Mutations in a minibinder against ribosomal protein eL18

The target is the archaeal large ribosomal subunit protein eL18.

Target sequence: MQHRAPTNPELADTIGFLKRKGRQTQTPLWTAVADYLGKSRRSRVVLNLGQVSRHASEGDTVVVPGKVLSSGDPAPKLTIAAFKFSPRALLKVEKAGGRCIPISRLVEENPSGTKVKLLR

Starting binder sequence: PDAITILYRHFLEVMRRLYERLERRNGVVTEEEERRLDRYANIAFAYIKAGDRAAARAFLEAIQ

Computed backbone of the complex, before any changes:
């Protein structure tokens, strides 16, 4: 039988981490990301690389509080943080000189969220 | 590069090889095969997020 939230302990852990970090560093961005991740599954963010690139320039850092899919082309040298990625999206971003990372890694690298774009 | 970066690059190389093998075999990667590779990526990413490098390496070897 099925279940619901927290049906994904990884997701629950990520949400808790973000809320803690948002409080600790007074960074509303991390709280906002946690809130989007905490929505029902059907309300979660899903963006294709083309959608990401319409709102990002070369070298930008973006956070997607959900899944990144592979349609379209990424802007060059993006850093994209998301909860999930399709493997084609990972390969396309790497080929464009960018990188894909977990959201928790982005928070560790940039706790204040400086110059991070939240895409939804 | 640090150990996580090396592991991530290895993960990408494994995914690239799996796609190439499937495409070479059939001329196209089917929807079911895409879903399977998506599941592999989710599992590998979870191990990387947890910092469990040994589990990530073992998983990547098992799916090749």
């Amino acid at each position: 039988m099925q279940h619901r939230a927290p049906t994904n302990p990884e997701l629950a852990d990520t949400i808790g981490f973000l809320k803690r970090k948002g409080r600790q560093t007074q960074t509303p961005l991390w709280t906002a990301v946690a809130d989007y991740l905490g929505k029902s599954r059907r309300s979660r963010v899903v963006l294709n690389l083309g959608q990401v690139s319409r709102h990002a320039s070369e070298g930008d850092t973006v956070v997607v509080p959900g899944k990144v899919l592979s349609s379209g082309d990424p802007a060059p040298k993006l850093t994209i943080a998301a909860f999930k990625f399709s493997p084609r999206a990972l390969l396309k971003v790497e080929k464009a000189g960018g990188r894909c990372i977990p959201i928790s890694r982005l928070v560790e690298e940039n706790p204040s969220g400086t110059k991070v774009k939240l895409l939804r | 590069p640090d150990a996580i970066t090396i592991l991530y690059r290895h993960f990408l190389e494994v995914m690239r090889r799996l796609y190439e093998r499937l495409e070479r075999r059939n001329g196209v990667v089917t929807e079911e095969e895409e879903r399977r590779l998506d599941r592999y990526a989710n599992i590998a990413f979870a191990y990387i997020k947890a910092g469990d490098r040994a589990a990530a390496r073992a998983f990547l070897e098992a799916i090749q």

All structures and changes in binding described here are computed predictions, and none has been checked by measurement.

1. Problem: Comment on whether mutating binder tyrosine 19 to arginine favours or disfavours binding. Solution: It is predicted to disfavour binding strongly. Tyr19, in helix 1, lies against target Pro87, Arg88 and Leu91, whereas the variant has no reliable bound structure. Arginine probably covers this patch less well and brings a positive charge beside target Arg88. The starting sequence remains the working design.

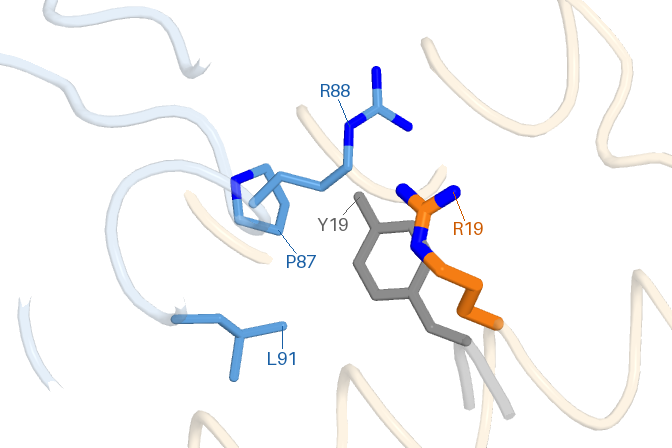
Binder tyrosine 19 to arginine, with the old side chain in gray, the new one in orange and target Pro87, Arg88 and Leu91 in blue. Dashes in these pictures mark polar contacts in a single prediction; only those that persist from model to model count as bonds in the text.

2. Problem: Does mutating binder arginine 16 to valine and alanine 46 to lysine disrupt association with the target? Solution: Yes, severe disruption is predicted. Arg16 in helix 1 only grazes target Leu91, as Ala46 in helix 2 does target Glu10, yet the variant cannot be placed with confidence. Such faint contacts do not explain the loss, and neither mutation is kept.

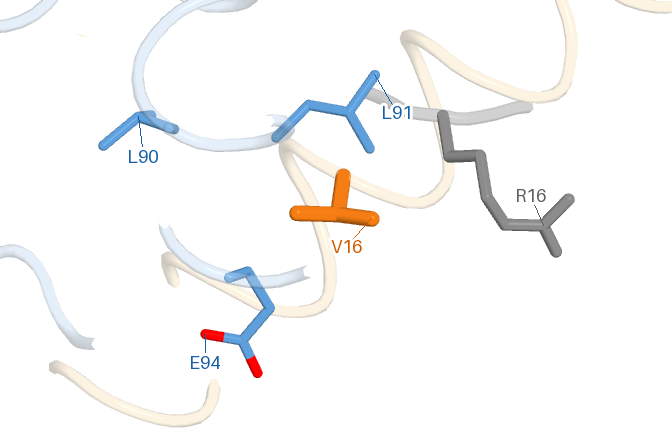
Binder arginine 16 to valine, beside target Leu90, Leu91 and Glu94.

3. Problem: Weaker or stronger: the binder with arginine 16 to isoleucine and alanine 46 to lysine? Solution: Much weaker, by prediction. Again no dependable complex emerges, and the pair is dropped. Binder Lys46 is a suspect, being common to this variant and the previous one, but both also remove Arg16, so the cause stays open.

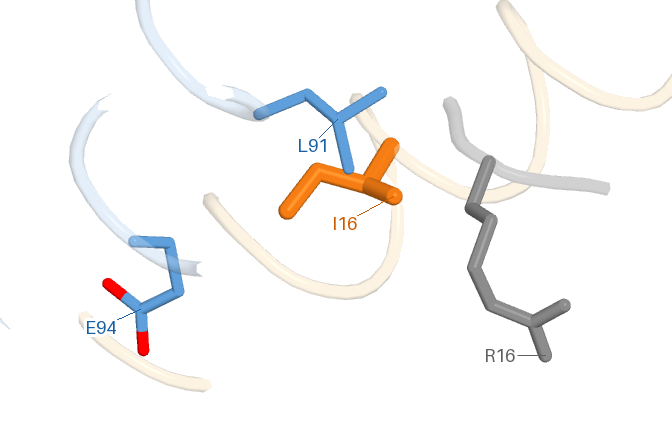
Binder arginine 16 to isoleucine, beside target Leu91 and Glu94.

4. Problem: Would mutating its tyrosine 8 to valine and phenylalanine 45 to methionine hurt how this binder sticks? Solution: Yes, it is predicted to hurt badly. Phe45 in helix 2 rests on target Phe85 and Pro102, while Tyr8 in helix 1 brushes target Leu90 and Cys100. Removing both rings leaves the binding mode uncertain, perhaps because too little nonpolar surface meets the target. The working design keeps both.

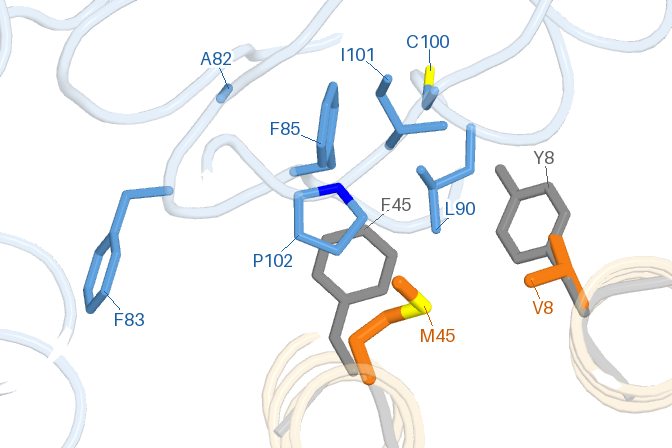
Binder phenylalanine 45 to methionine and tyrosine 8 to valine, laid onto the earlier design's pose near target Phe85, Leu90, Cys100 and Pro102.

5. Problem: Would the binder bind better or worse after mutation of its leucine 12 to arginine? Solution: Far worse, the prediction says. Leu12 in helix 1 nestles against target Leu90, Leu91 and Glu94, and with arginine no convincing complex is found. Although arginine could in principle pair with the glutamate, putting a charge against two leucines probably costs more. Leucine stays.

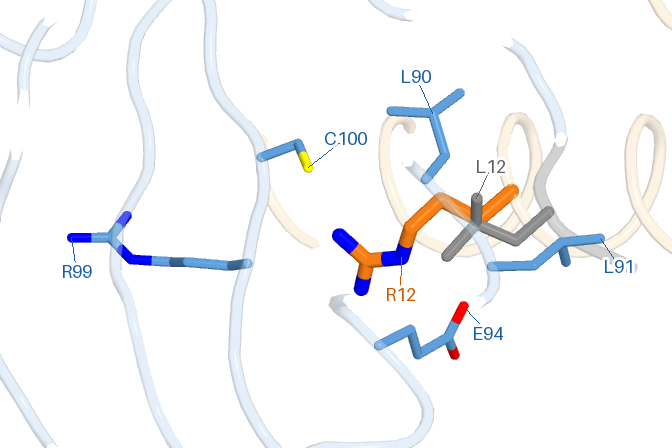
Binder leucine 12 to arginine, with target Leu90, Leu91, Glu94 and Arg99.

6. Problem: True or false: mutating binder asparagine 42 to phenylalanine and phenylalanine 45 to arginine weakens binding. Solution: True, predicted binding is far weaker. In helix 2, Asn42 leans on target Lys84, and Phe45 covers target Phe85 and Pro102. The variant has no trustworthy placement and is set aside. Arginine plausibly suits that nonpolar patch poorly, though either mutation could be responsible.

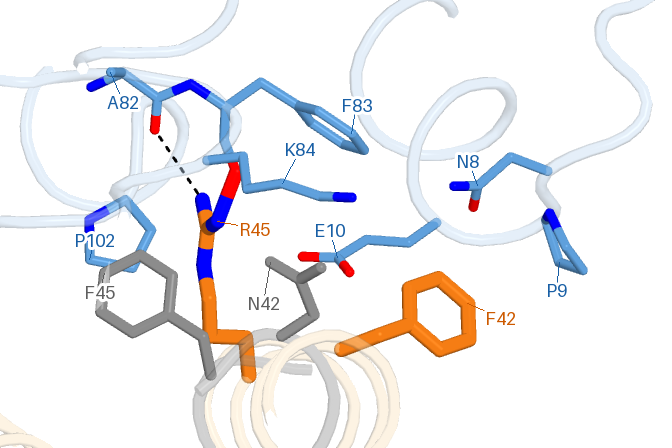
Binder phenylalanine 45 to arginine and asparagine 42 to phenylalanine, near target Phe83, Lys84 and Pro102.

7. Problem: Comment on whether mutating binder phenylalanine 45 to lysine and lysine 49 to aspartate favours or disfavours binding. Solution: It heavily disfavours computed binding. Lys49 in helix 2 forms a salt bridge with target Glu10, hydrogen-bonds to the backbone of target Phe83 and touches target Pro102. Aspartate might repel that glutamate, while the other mutation swaps a ring for a charge. The variant's contacts are too uncertain to describe, and it is not kept.

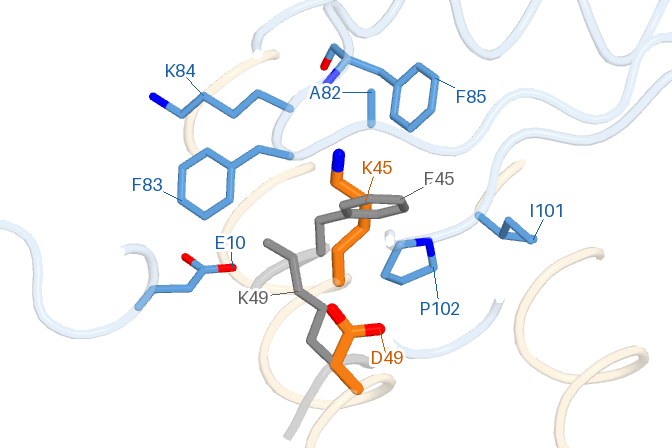
Binder lysine 49 to aspartate and phenylalanine 45 to lysine, near target Glu10, Phe83, Phe85 and Pro102.

8. Problem: Does mutating binder isoleucine 4 to phenylalanine and phenylalanine 45 to tryptophan disrupt association? Solution: No, association is predicted to be greatly promoted. Ile4 in helix 1 scarcely reaches target Arg105, but Phe4 lies against target Ile101, Pro102 and Arg105. Trp45 retains the contacts with target Phe85 and Pro102, adds Ile101, and hydrogen-bonds to the backbone of target Phe83, something an indole can do and a phenyl ring cannot. Elsewhere, binder Asp2 gains a salt bridge with target Arg105, and binder Tyr8 settles against target Cys100, hydrogen-bonding to its backbone. The larger side chains seem to fill this end of the interface better, though their contributions cannot be separated. Both enter the working design.

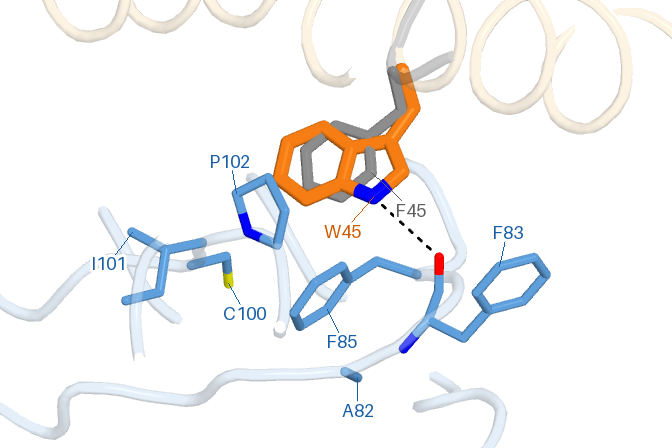
Binder phenylalanine 45 to tryptophan, with target Phe83, Phe85, Ile101 and Pro102.

9. Problem: Weaker or stronger: the binder with isoleucine 48 to leucine? Solution: Stronger, as modelled. Neither side chain at this helix 2 position makes lasting contact with the target, and binder Phe4 even loses its contact with target Ile101, so the interface does not explain the gain. Leucine's greater preference for helices may help. The mutation is carried forward.

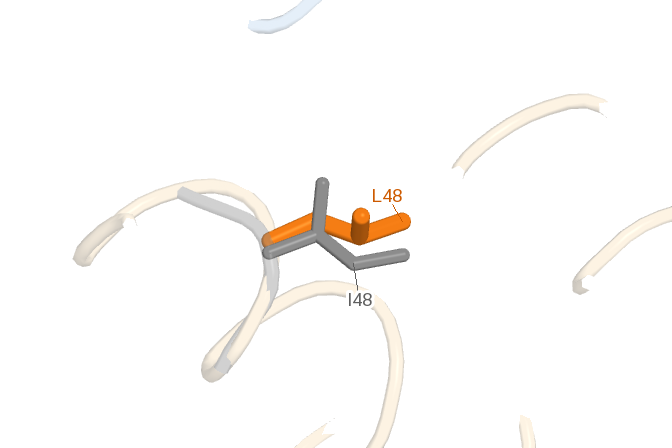
Binder isoleucine 48 to leucine, with no target residue near enough to be drawn.

10. Problem: Would mutating its leucine 37 to aspartate hurt how the binder sticks? Solution: Yes, it is expected to hurt a great deal. Leu37 in helix 2 only skims target Pro87, yet with aspartate no well-defined complex appears. Aspartate is charged and a poor helix former, so it may unsettle the binder's own structure. Leucine is retained.

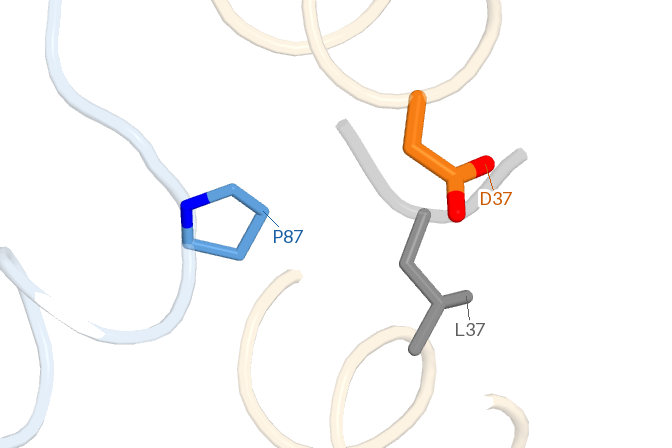
Binder leucine 37 to aspartate, near target Pro87.

11. Problem: Would binding be better or worse after mutating binder leucine 12 to tyrosine and lysine 49 to glutamate? Solution: Much worse, according to the prediction. Tyr12 still meets target Leu91 and Glu94 but loses Leu90. Glu49 keeps only target Pro102, giving up the salt bridge to Glu10 and the hydrogen bond to Phe83. Binder Tyr8 gains packing and a hydrogen bond with target Glu94, apparently too little to compensate. Poorer nonpolar fit and charge repulsion may both contribute, and the pair is discarded.

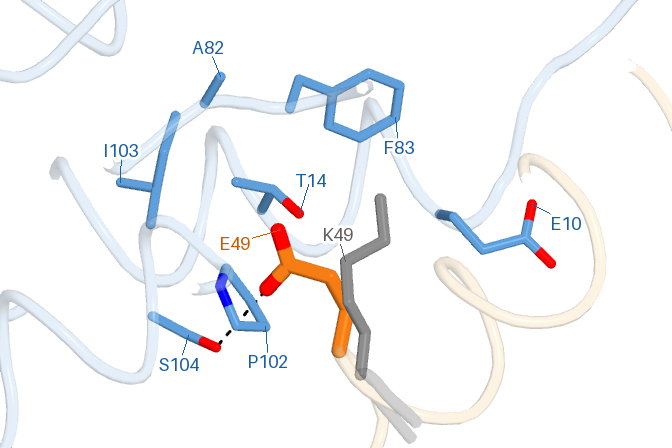
Binder lysine 49 to glutamate, with target Glu10, Phe83 and Pro102.

12. Problem: True or false: mutating binder aspartate 38 to asparagine and arginine 53 to tyrosine weakens binding. Solution: False, predicted binding becomes stronger. Asn38 in helix 2 stays against target Pro87 but lacks the aspartate's salt bridge with target Lys67. Binder position 53, in helix 3, has no persistent target contact before or after. The contacts leave the gain unexplained, though that salt bridge appears dispensable. Both mutations join the working design.

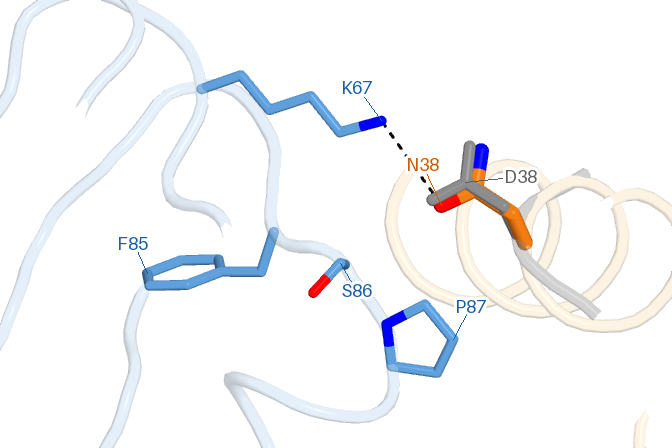
Binder aspartate 38 to asparagine, with target Lys67, Ser86 and Pro87.

13. Problem: Comment on whether mutating binder glutamate 34 to aspartate and lysine 49 to valine favours or disfavours binding. Solution: It does neither, as predicted binding is about the same. Asp34 in helix 2 keeps the salt bridge with target Arg88 but loses the packing against it. Val49 touches target Pro102 without lysine's polar bonds, and binder Tyr8 loses its hydrogen bond to target Cys100. Those bonds therefore seem not to be essential, at least in this combination. The working design is unchanged.

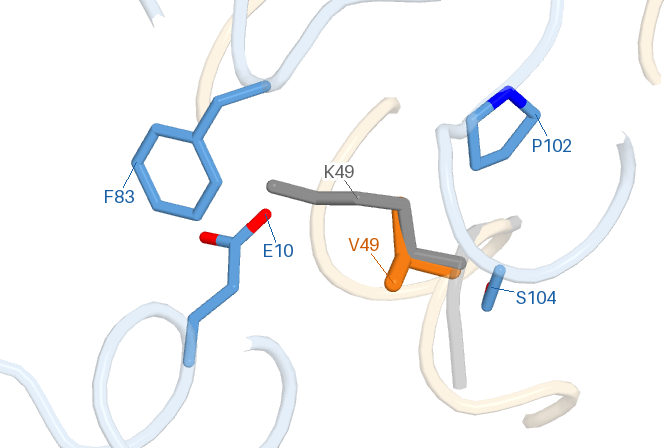
Binder lysine 49 to valine, with target Glu10, Phe83 and Pro102.

14. Problem: Does mutating binder valine 29 to methionine disrupt association? Solution: Yes, the computed association is badly disrupted. Either side chain at this loop position makes only glancing contact with target Arg88. Binder Glu23 gains a salt bridge with that arginine, while binder Arg16, which by now rests on target Leu91, loses that contact. The longer side chain may shift its neighbours, but these changes hardly account for so large a loss. Valine stays.

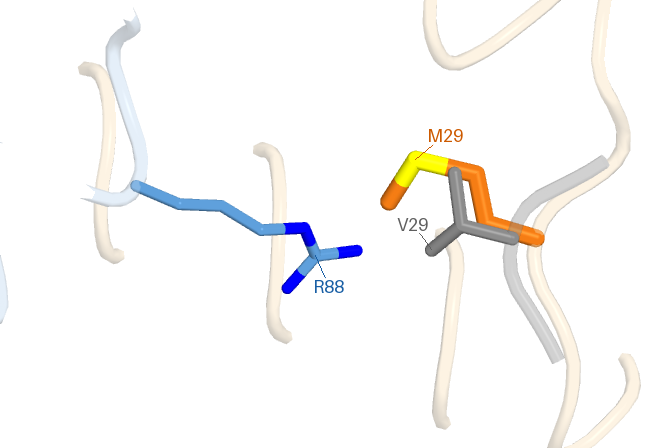
Binder valine 29 to methionine, near target Arg88.

15. Problem: Weaker or stronger: the binder with leucine 37 to phenylalanine and alanine 41 to asparagine? Solution: Far weaker, in the prediction. In helix 2, Phe37 grazes target Pro87 as leucine does, while Asn41 remains against that proline and adds a hydrogen bond to the backbone of target Phe85. Binder Trp45 gains contact with target Leu90 but loses its bond to Phe83. Binder Phe11 and Glu34 lose their packing against target Leu90 and Arg88, respectively. The extra bulk probably disturbs a close fit, and neither mutation is kept.

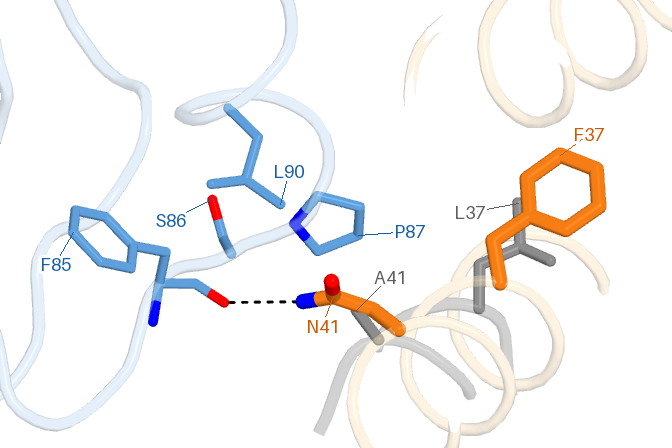
Binder alanine 41 to asparagine and leucine 37 to phenylalanine, with target Phe85, Pro87 and Leu90.

16. Problem: Would mutating its phenylalanine 11 to tyrosine and leucine 12 to tyrosine hurt how the binder sticks? Solution: Yes, a large loss is predicted. Both helix 1 positions keep their partners, Tyr11 meeting target Leu90 and Tyr12 meeting target Leu90, Leu91 and Glu94. That glutamate even gains a hydrogen bond and packing from binder Tyr8 and a salt bridge from binder Arg9, although binder Arg16 leaves target Leu91. The contacts alone do not explain the result; burying hydroxyl groups near leucines may be costly. The variant is set aside.

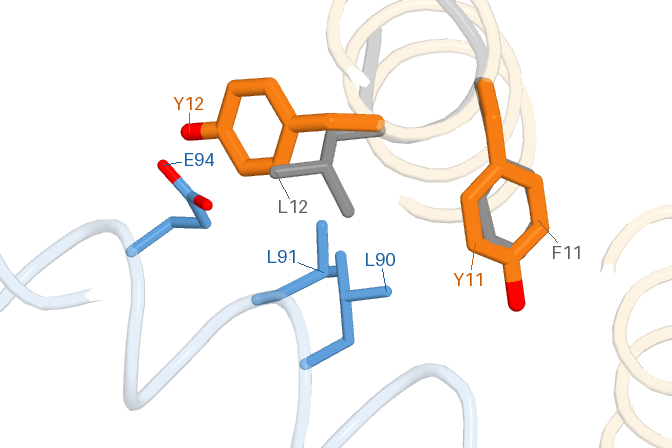
Binder leucine 12 to tyrosine and phenylalanine 11 to tyrosine, with target Leu90, Leu91 and Glu94.

The best design overall is variant 12, which is predicted to bind far better than the start. It carries isoleucine 4 to phenylalanine, aspartate 38 to asparagine, phenylalanine 45 to tryptophan, isoleucine 48 to leucine and arginine 53 to tyrosine.

Final binder sequence: PDAFTILYRHFLEVMRRLYERLERRNGVVTEEEERRLNRYANIAWAYLKAGDYAAARAFLEAIQ

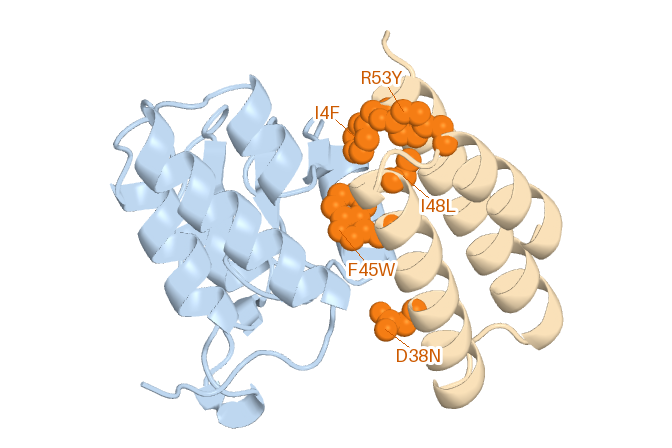
The whole final complex, with the target in pale blue, the binder in pale orange and side chains that differ from the start as orange spheres.

What, then, does this target want from a binder? The predictions favour large aromatic side chains at binder positions 4 and 45, tested as a pair, around target Pro102, with tryptophan also bonding to the backbone of target Phe83. They favour keeping nonpolar Phe11 and Leu12 against target Leu90, and Tyr19 across target Pro87, Arg88 and Leu91. Binder Met15, Asn38 and the small Ala41 complete the cover over that proline, while binder Tyr8 bonds to the backbone of target Cys100.

Binder Asp2, Glu34 and Lys49 pair with target Arg105, Arg88 and Glu10, respectively, although aspartate at 34 and valine at 49 are tolerated together. Positions with little or no target contact matter too, and the predictions favour binder Val29, Leu37 and Leu48.

They disfavour arginine at binder position 12 or 19, methionine at 29 and aspartate at 37. On the less certain evidence of paired mutations, they also argue against losing the ring at 45, tyrosine at 12, an acid at 49, added bulk at 37 and 41, and replacing Arg16 while placing lysine at 46.